Side-chain edits in a minibinder designed against CoA-disulfide reductase

The target is CoA-disulfide reductase from Eubacterium, or possibly one domain of it, with the sequence: MRDNNGVEWISVNELKQIVNNGKINDYEVIDLREREEYKRRHIREAKNIPFDEFMKINDYSRVLTGRKTVIVYCVRGGSSIYAAYRLRDKGYSVKSLIGGMTEYDKYS

The starting design is a minibinder of 64 residues: PYELVKKYDDLIEKLSDEKLSDEEKYQIAKEQWPDIQKAAEGLLTPEDLESIFEQLIKEYAPNN

Computed backbone of the complex, before any changes:
């Protein structure tokens, strides 16, 4: 069946399961935080494209393959909502991480 | 766009307070959600916003 044309949401628990099961490379994972936060700690396989830079891109095929669902995340989820909306408008399958890296870093 | 990001992030910060009960977190989210809905007009549908709210509650206040 075709991918959902809207923005989907992914919980921290769901994303941790994908990572722990070795399936993270089935997705394109984008970390929208600043470079220093990314360097300090980031979700496995994530690429860093800070939010301001991400929103200036007109043609995402330069940074995305277009064949995988994109997972976007930021510090708490606010920026990734905007990024997900923009990707949805350009025809990408996208999921936004609820609670961002702040929630992902908790023991749950 | 900045307003939605700020309001959402402020809410998440409040919901991350481990001293709050699930019921207290639910009440905070419920009280602040109309401002987030207003800031999201033109960007997100009511259906998208409902889905986000439901996931927030499942993540932060599952036993409210």
């Amino acid at each position: 069946m075709r991918d959902n044309n809207g923005v989907e949401w992914i919980s921290v628990n769901e994303l941790k399961q994908i990572v722990n099961n070795g399936k993270i490379n089935d997705y394109e994972v984008i970390d929208l935080r600043e470079r220093e936060e990314y360097k300090r700690r980031h979700i496995r396989e994530a690429k860093n494209i800070p939010f301001d830079e991400f929103m200036k891109i007109n043609d995402y095929s330069r940074v995305l393959t277009g064949r995988k669902t994109v997972i976007v995340y930021c510090v708490r989820g606010g920026s990734s909502i905007y990024a997900a909306y923009r990707l949805r408008d350009k025809g990408y399958s996208v999921k936004s991480l609820i609670g961002g890296m702040t929630e992902y870093d908790k023991y749950s | 766009p900045y307003e939605l990001v700020k309001k959402y992030d402020d809410l998440i910060e409040k919901l991350s307070d481990e001293k709050l009960s699930d019921e207290e977190k639910y009440q905070i989210a419920k009280e602040q959600w109309p401002d987030i809905q207003k800031a999201a007009e033109g960007l997100l549908t009511p259906e998208d916003l409902e889905s986000i709210f439901e996931q927030l509650i499942k993540e932060y206040a599952p036993n409210n």

Every structure and every effect on binding described here is predicted by computation rather than measured.

The first trial makes the edit p.Gln55Asn in binder helix 3, where the glutamine rests against target Trp9. The result is a predicted gain, and the variant becomes the incumbent, the design on which further edits are made. Asn55 keeps that contact and adds target Ile98, so the shorter amide may fit this hydrophobic surface more snugly.

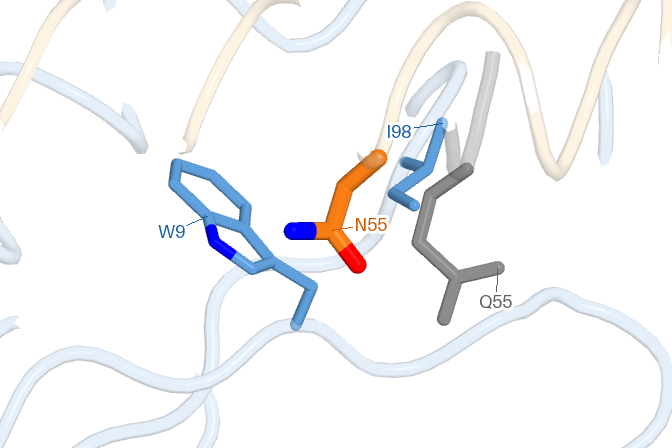
The edit p.Gln55Asn beside target Trp9 and Ile98, with the old side chain gray, the new one orange and target residues blue. In every panel, a dashed line is a polar contact in that particular model; some don't hold up in repeat predictions, and the text doesn't count them.

The second trial pairs p.Tyr2Gly with p.Val5Phe in helix 1. Binder Tyr2 lies on target Phe51 and hydrogen-bonds to target Asp52, while Val5 covers target Gly78 and Ser79. The pair scores far below the incumbent. Gly2 makes no lasting contact, although Phe5 adds target Phe51 and Tyr82. Glycine may loosen the helix, or the phenyl ring may be too bulky; the trial cannot separate the two.

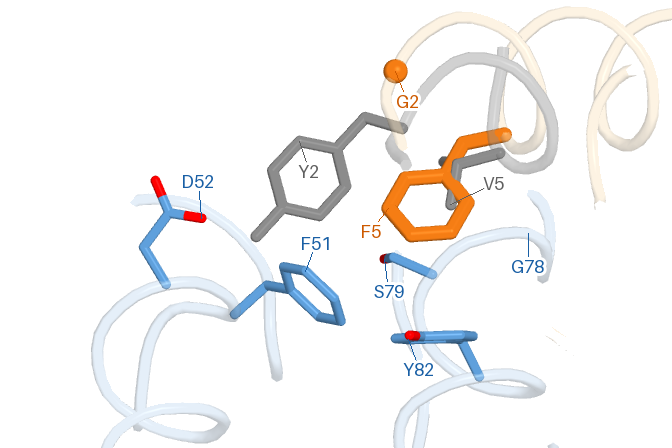
The edits p.Tyr2Gly and p.Val5Phe with target Phe51, Asp52, Gly78, Ser79 and Tyr82.

Next, p.Glu13Lys and p.Tyr60Asp replace residues that touch target Arg76 and Glu103, respectively. The predicted loss is large, and the binder can no longer be placed reliably on the target. Each edit would bring like charges together, so repulsion at either site is plausible.

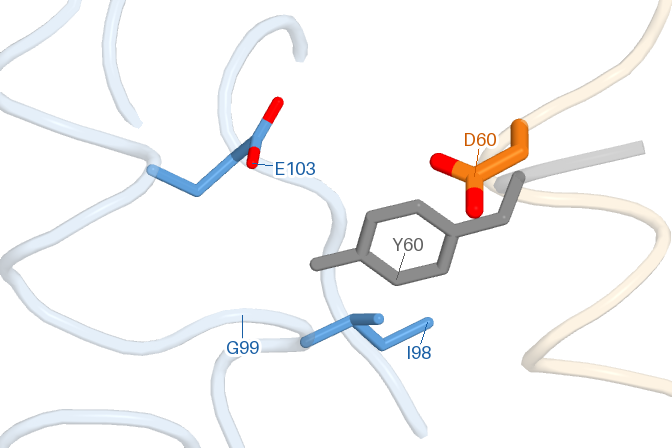
The edit p.Tyr60Asp, laid onto the earlier pose, near target Ile98, Gly99 and Glu103.

At the binder's N-terminus, p.Pro1Tyr replaces a proline that only grazes target Tyr82. The edit is computed to be unfavorable. Yet Tyr1 lies against target Phe51, Ser79 and Tyr82, and binder Leu4 and Val5 also reach that Tyr82, so the contacts do not explain the loss.

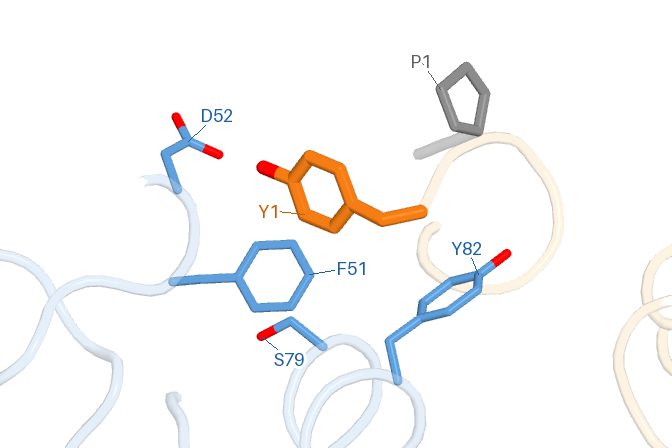
The edit p.Pro1Tyr with target Phe51, Asp52, Ser79 and Tyr82.

In helix 3, p.Glu59Tyr replaces a glutamate that touches target Ile98 and sits close to target Glu103. The edit is expected to enhance affinity and is carried forward. Tyr59 covers target Ser11 and Ile98 and hydrogen-bonds to Glu103. It probably helps both by removing a repulsion between acids and by laying a broad ring on the surface.

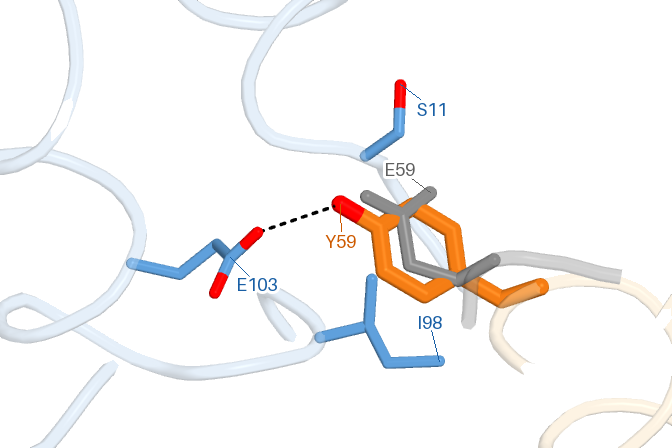
The edit p.Glu59Tyr with target Ser11, Ile98 and Glu103.

The sixth trial, p.Ser51Asn, alters a helix 3 serine in marginal contact with target Tyr85. The prediction is essentially unchanged, and the serine stays. Binder Asn51 only skims target Gly6 and Tyr85, which suggests a peripheral position.

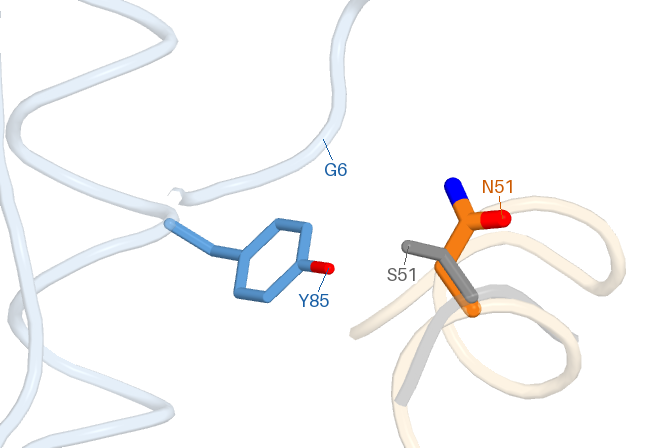
The edit p.Ser51Asn near target Gly6 and Tyr85.

Further along that helix, p.Leu56Lys replaces a leucine that just reaches target Ile98. A large predicted loss follows. Lys56 meets target Trp9, Ile81 and Ile98 and hydrogen-bonds to target Ser96, while binder Pro1, Tyr2 and Val5 each lose a contact. The hydrogen bond probably cannot repay the cost of drawing a charge out of water into hydrophobic surroundings.

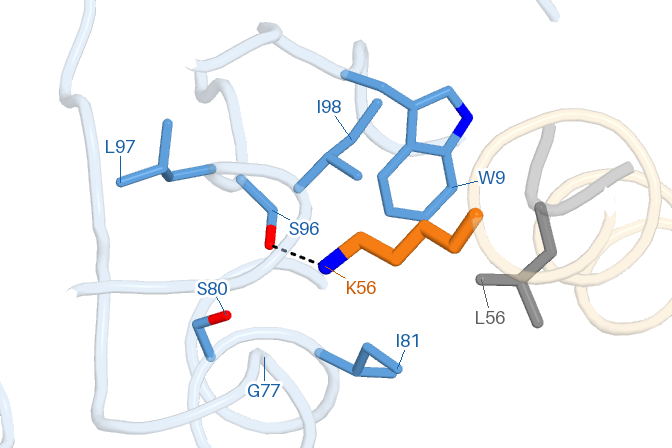
The edit p.Leu56Lys among target residues including Trp9, Ile81, Ser96 and Ile98.

With p.Tyr59Asp, the eighth trial changes the tyrosine that contacts target Ser11, Ile98 and Glu103. The variant scores far below the incumbent. Asp59 holds no stable contact, and binder Tyr60 leaves target Ile98. As with the original glutamate, an acid seems ill suited near target Glu103, and this one appears too short to cover the surface.

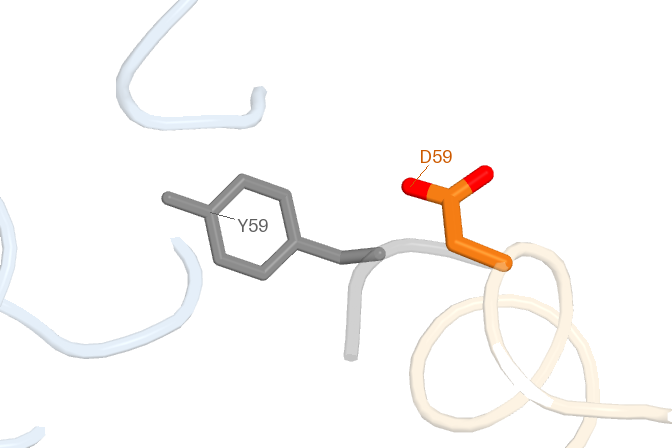
The edit p.Tyr59Asp, with the old binder laid onto the new pose and no target residue near enough to draw.

The ninth trial combines p.Val5Ile and p.Tyr8Phe in helix 1. Binder Val5 sits on target Phe51, Gly78 and Ser79, and Tyr8 on target Gly77, Gly78 and Ile81. The combination is computed to be favorable, and both edits enter the incumbent. Ile5 adds target Tyr82, Phe8 retains only target Ile81, and binder Ile12 gains target Gly77. Isoleucine may fill its space better, or losing the hydroxyl may ease burial of the ring, but neither edit can be credited alone.

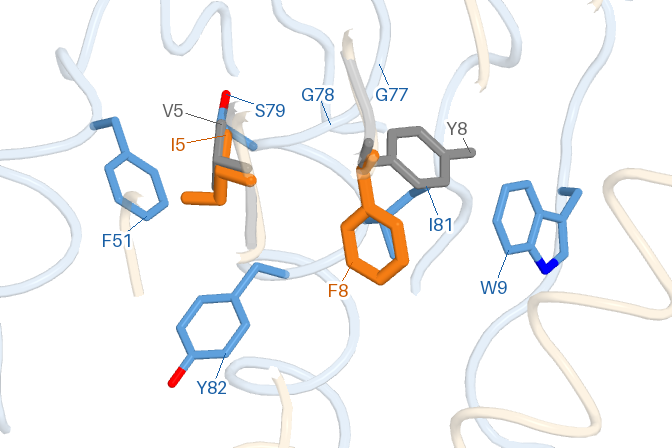
The edits p.Val5Ile and p.Tyr8Phe with target residues including Phe51, Gly78, Ile81 and Tyr82.

The edit p.Glu13Asp shortens a helix 1 acid that brushes target Arg76. It scores level with the incumbent and is not retained. Asp13 lies against the arginine and forms a salt bridge, which may be worth little if water competes for both charges.

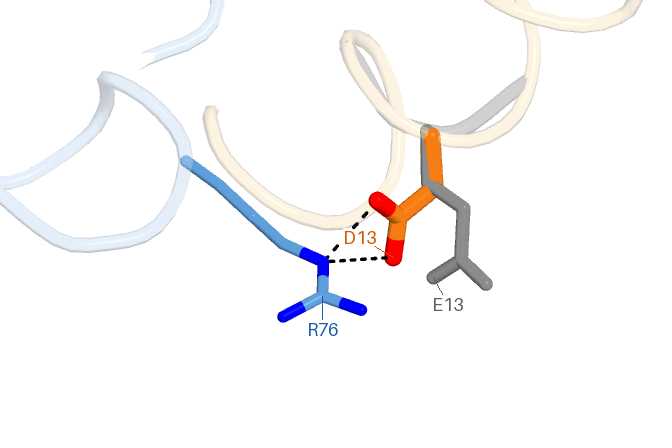
The edit p.Glu13Asp beside target Arg76.

In helix 3, p.Asp48Ser replaces an aspartate that rests on target Tyr85 and forms a salt bridge with target Arg88. This edit is expected to reduce affinity. Ser48 keeps the tyrosine contact but loses the charge pair, so this particular salt bridge appears to contribute.

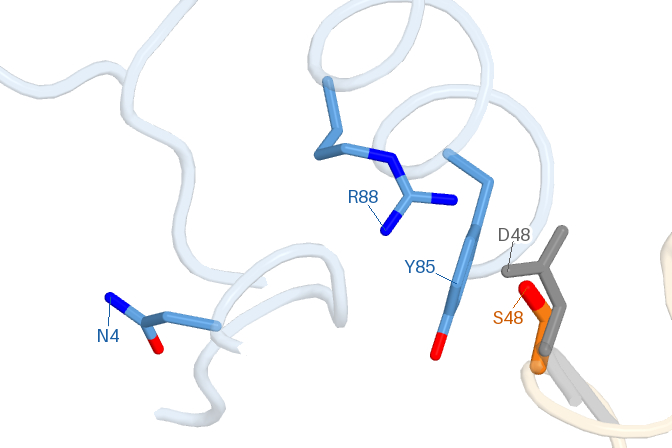
The edit p.Asp48Ser with target Asn4, Tyr85 and Arg88.

The twelfth trial joins p.Phe8Trp to p.Glu47Lys. Binder Phe8 leans on target Ile81, whereas Glu47, in helix 3, scarcely reaches target Arg2 and Asn4. Together the edits give a large predicted loss. Trp8 contacts target Gly77, Gly78 and Ile81 and hydrogen-bonds to the backbone of target Arg76, while Lys47 has no steady partner. Binder Ile5, Ile12 and Leu44 each lose a contact, so the indole may displace its neighbors, although the charge reversal could also matter.

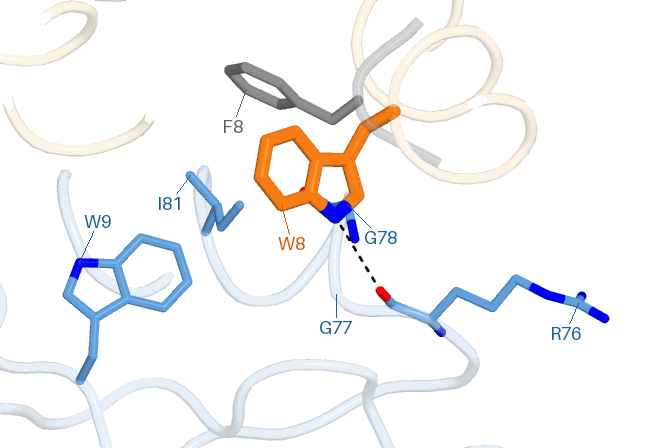
The edit p.Phe8Trp with target Trp9, Arg76, Gly77, Gly78 and Ile81.

The edit p.Ile12Val trims a helix 1 side chain lying against target Arg76 and Gly77. It scores below the incumbent. Val12 makes only glancing contact with target Arg76 and Gly99 and, although binder Phe8 gains target Gly78, valine seems too short to cover this loop.

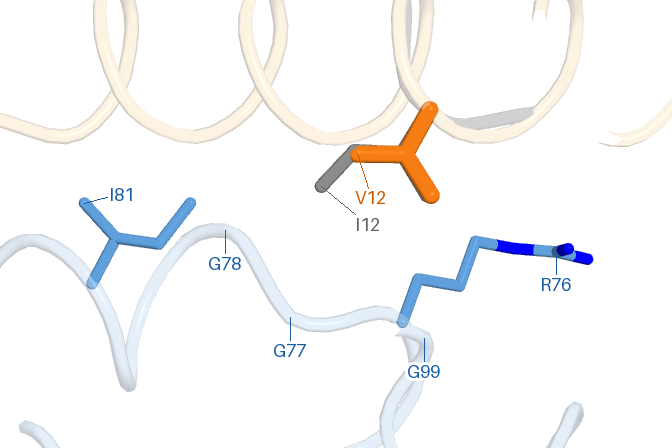
The edit p.Ile12Val with target Arg76, Gly77, Gly78, Ile81 and Gly99.

Next come p.Tyr2Gln and p.Glu13Ile, at a tyrosine that engages target Phe51 and Asp52 and a glutamate at the fringe of target Arg76. The pair is computed to be neutral, and the incumbent stands. Gln2 keeps only a faint contact with target Asp52, while Ile13 settles against the arginine. Either both positions are tolerant, or a loss at one offsets a gain at the other.

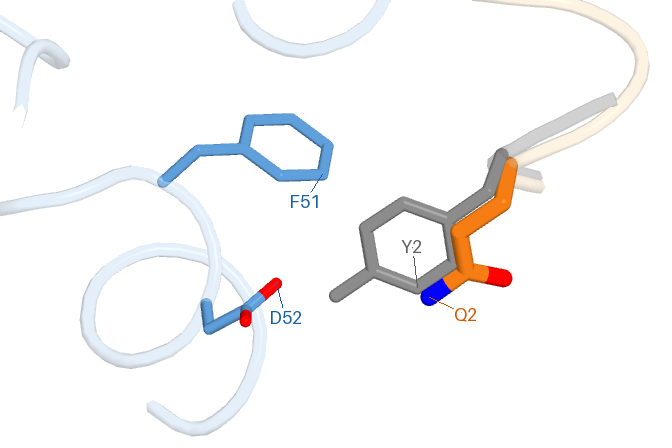
The edit p.Tyr2Gln beside target Phe51 and Asp52.

In the loop before helix 3, p.Leu44Tyr replaces a leucine nestled against target Tyr82 and Tyr85. The outcome is a predicted loss. Tyr44 preserves both contacts and adds a hydrogen bond to the backbone of target Tyr82, so the contacts offer no clear cause.

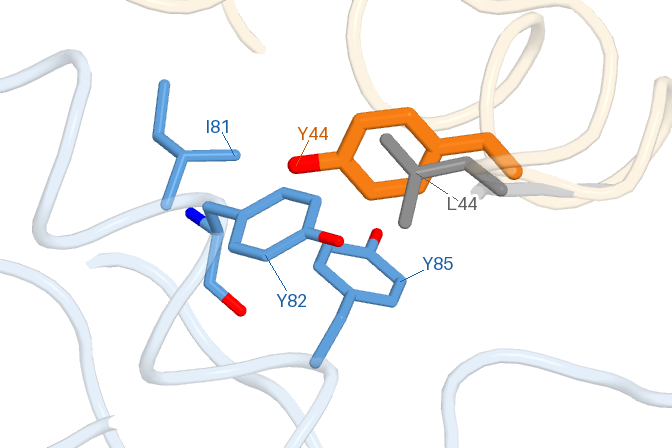
The edit p.Leu44Tyr with target Ile81, Tyr82 and Tyr85.

The sixteenth trial repeats p.Ser51Asn on the present incumbent, where the serine still only grazes target Tyr85. No appreciable change is predicted, and the edit is left out. Binder Asn51 brushes target Gly6, Val7, Trp9 and Tyr85, apparently too lightly to matter.

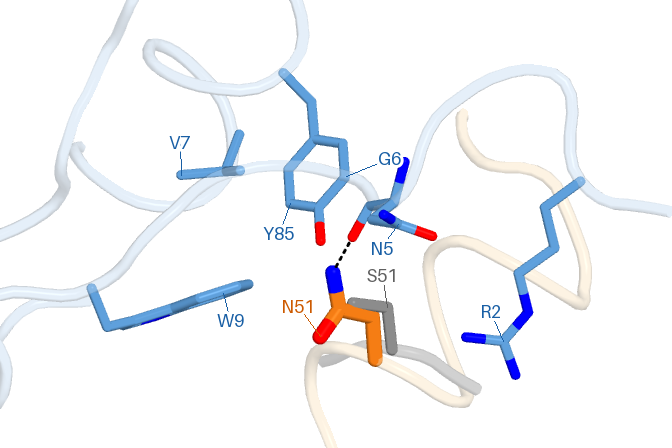
The edit p.Ser51Asn near target residues including Gly6, Val7, Trp9 and Tyr85.

The edits p.Phe8Leu and p.Tyr60Gln replace aromatic rings that rest on target Ile81 and Ile98, respectively. They are expected to reduce affinity sharply. Leu8 hardly reaches target Gly78 and Ile81, and Gln60 only skims target Ile98. Thinner packing at either site or both is the likely cause, despite a new salt bridge from binder Glu13 to target Arg76.

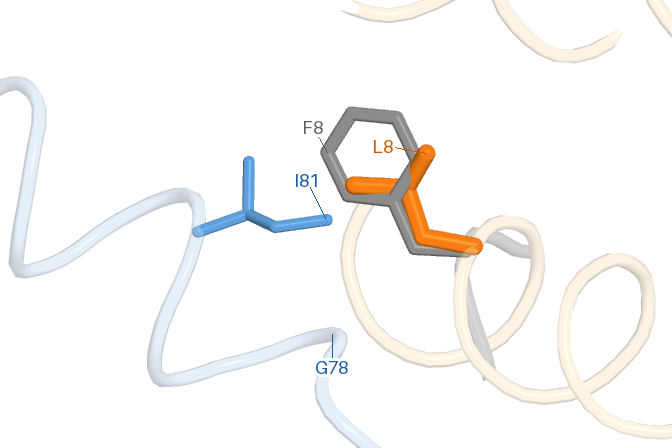
The edit p.Phe8Leu beside target Gly78 and Ile81.

Made alone, p.Phe8Asn puts a small amide in place of the ring on target Ile81. The edit is computed to be unfavorable. Asn8 hydrogen-bonds to the backbone of target Gly78 and to target Tyr82, against which it also lies, but the binder shifts and its Tyr2 loses target Phe51 and Asp52. The ring therefore seems to help set the binder's position.

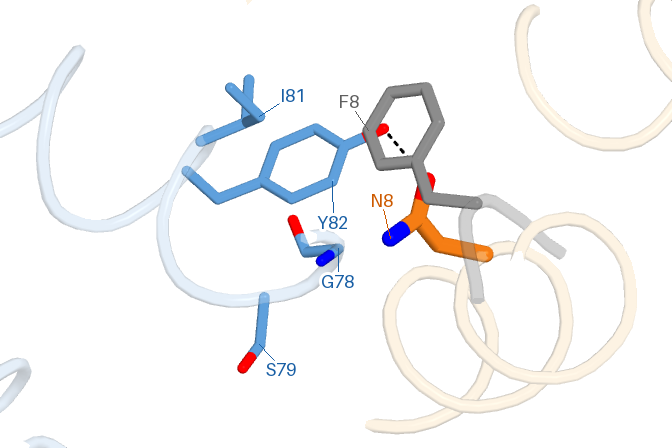
The edit p.Phe8Asn with target Gly78, Ser79, Ile81 and Tyr82.

The nineteenth trial combines p.Asp48Asn and p.Glu54Pro in helix 3. Binder Asp48 contacts target Tyr85 and pairs with target Arg88, whereas Glu54 has no regular partner on the target. The variant scores far below the incumbent and yields no trustworthy bound arrangement. Asparagine cannot form the salt bridge, and proline within a helix tends to break it, so either edit could be responsible.

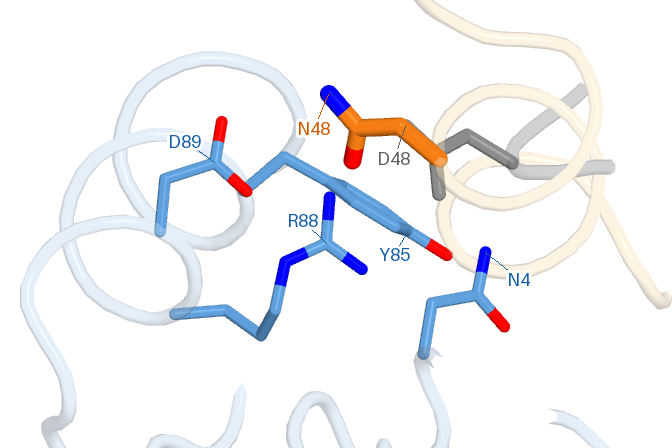
The edit p.Asp48Asn, laid onto the earlier pose, near target Asn4, Tyr85, Arg88 and Asp89.

The best design overall is that of the ninth trial, carrying p.Val5Ile, p.Tyr8Phe, p.Gln55Asn and p.Glu59Tyr. It scores far above the starting design, and its interface is predicted with confidence. Its sequence is: PYELIKKFDDLIEKLSDEKLSDEEKYQIAKEQWPDIQKAAEGLLTPEDLESIFENLIKYYAPNN

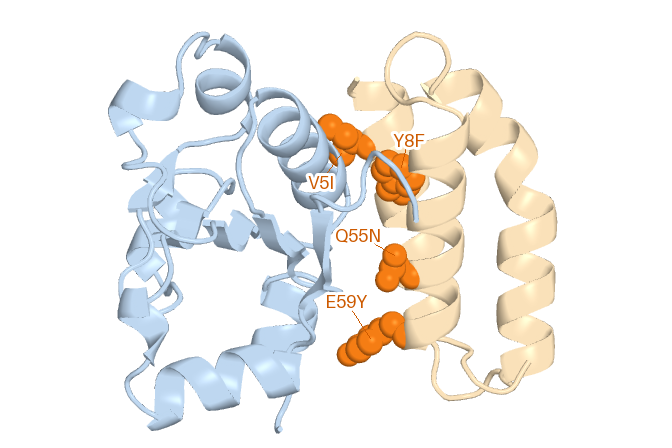
The whole final complex, with the target pale blue, the binder pale orange and side chains that differ from the start as orange spheres.

The predictions favor a binder whose helix 1 lays closely sized hydrophobic side chains along the target from Arg76 to Tyr82. The preferred set is isoleucine at position 5, phenylalanine at position 8 against target Ile81, and isoleucine rather than valine at position 12. Binder Asp9, which no trial tests, hydrogen-bonds to the backbone of target Gly78, while Pro1 and Tyr2 cover target Phe51. Beside target Tyr85, the predictions prefer leucine to tyrosine at binder position 44, and an aspartate at position 48 to pair with target Arg88. Along helix 3, the untested Ile52 and the short amide of Asn55 meet target Trp9, and tyrosines at positions 59 and 60 cover target Ile98.

The predictions disfavor an acid at binder position 59, a lysine at position 56, a small polar residue at position 8 and tyrosine at positions 1 and 44. Paired edits also argue, less directly, against tryptophan or leucine at position 8, loss of the ring at position 60, and glycine or proline in the helices. Conservative changes at positions 13 and 51 make little difference. Added contacts and hydrogen bonds do not by themselves bring a predicted gain against this target, where the favored side chains appear to be those that match the local size and charge.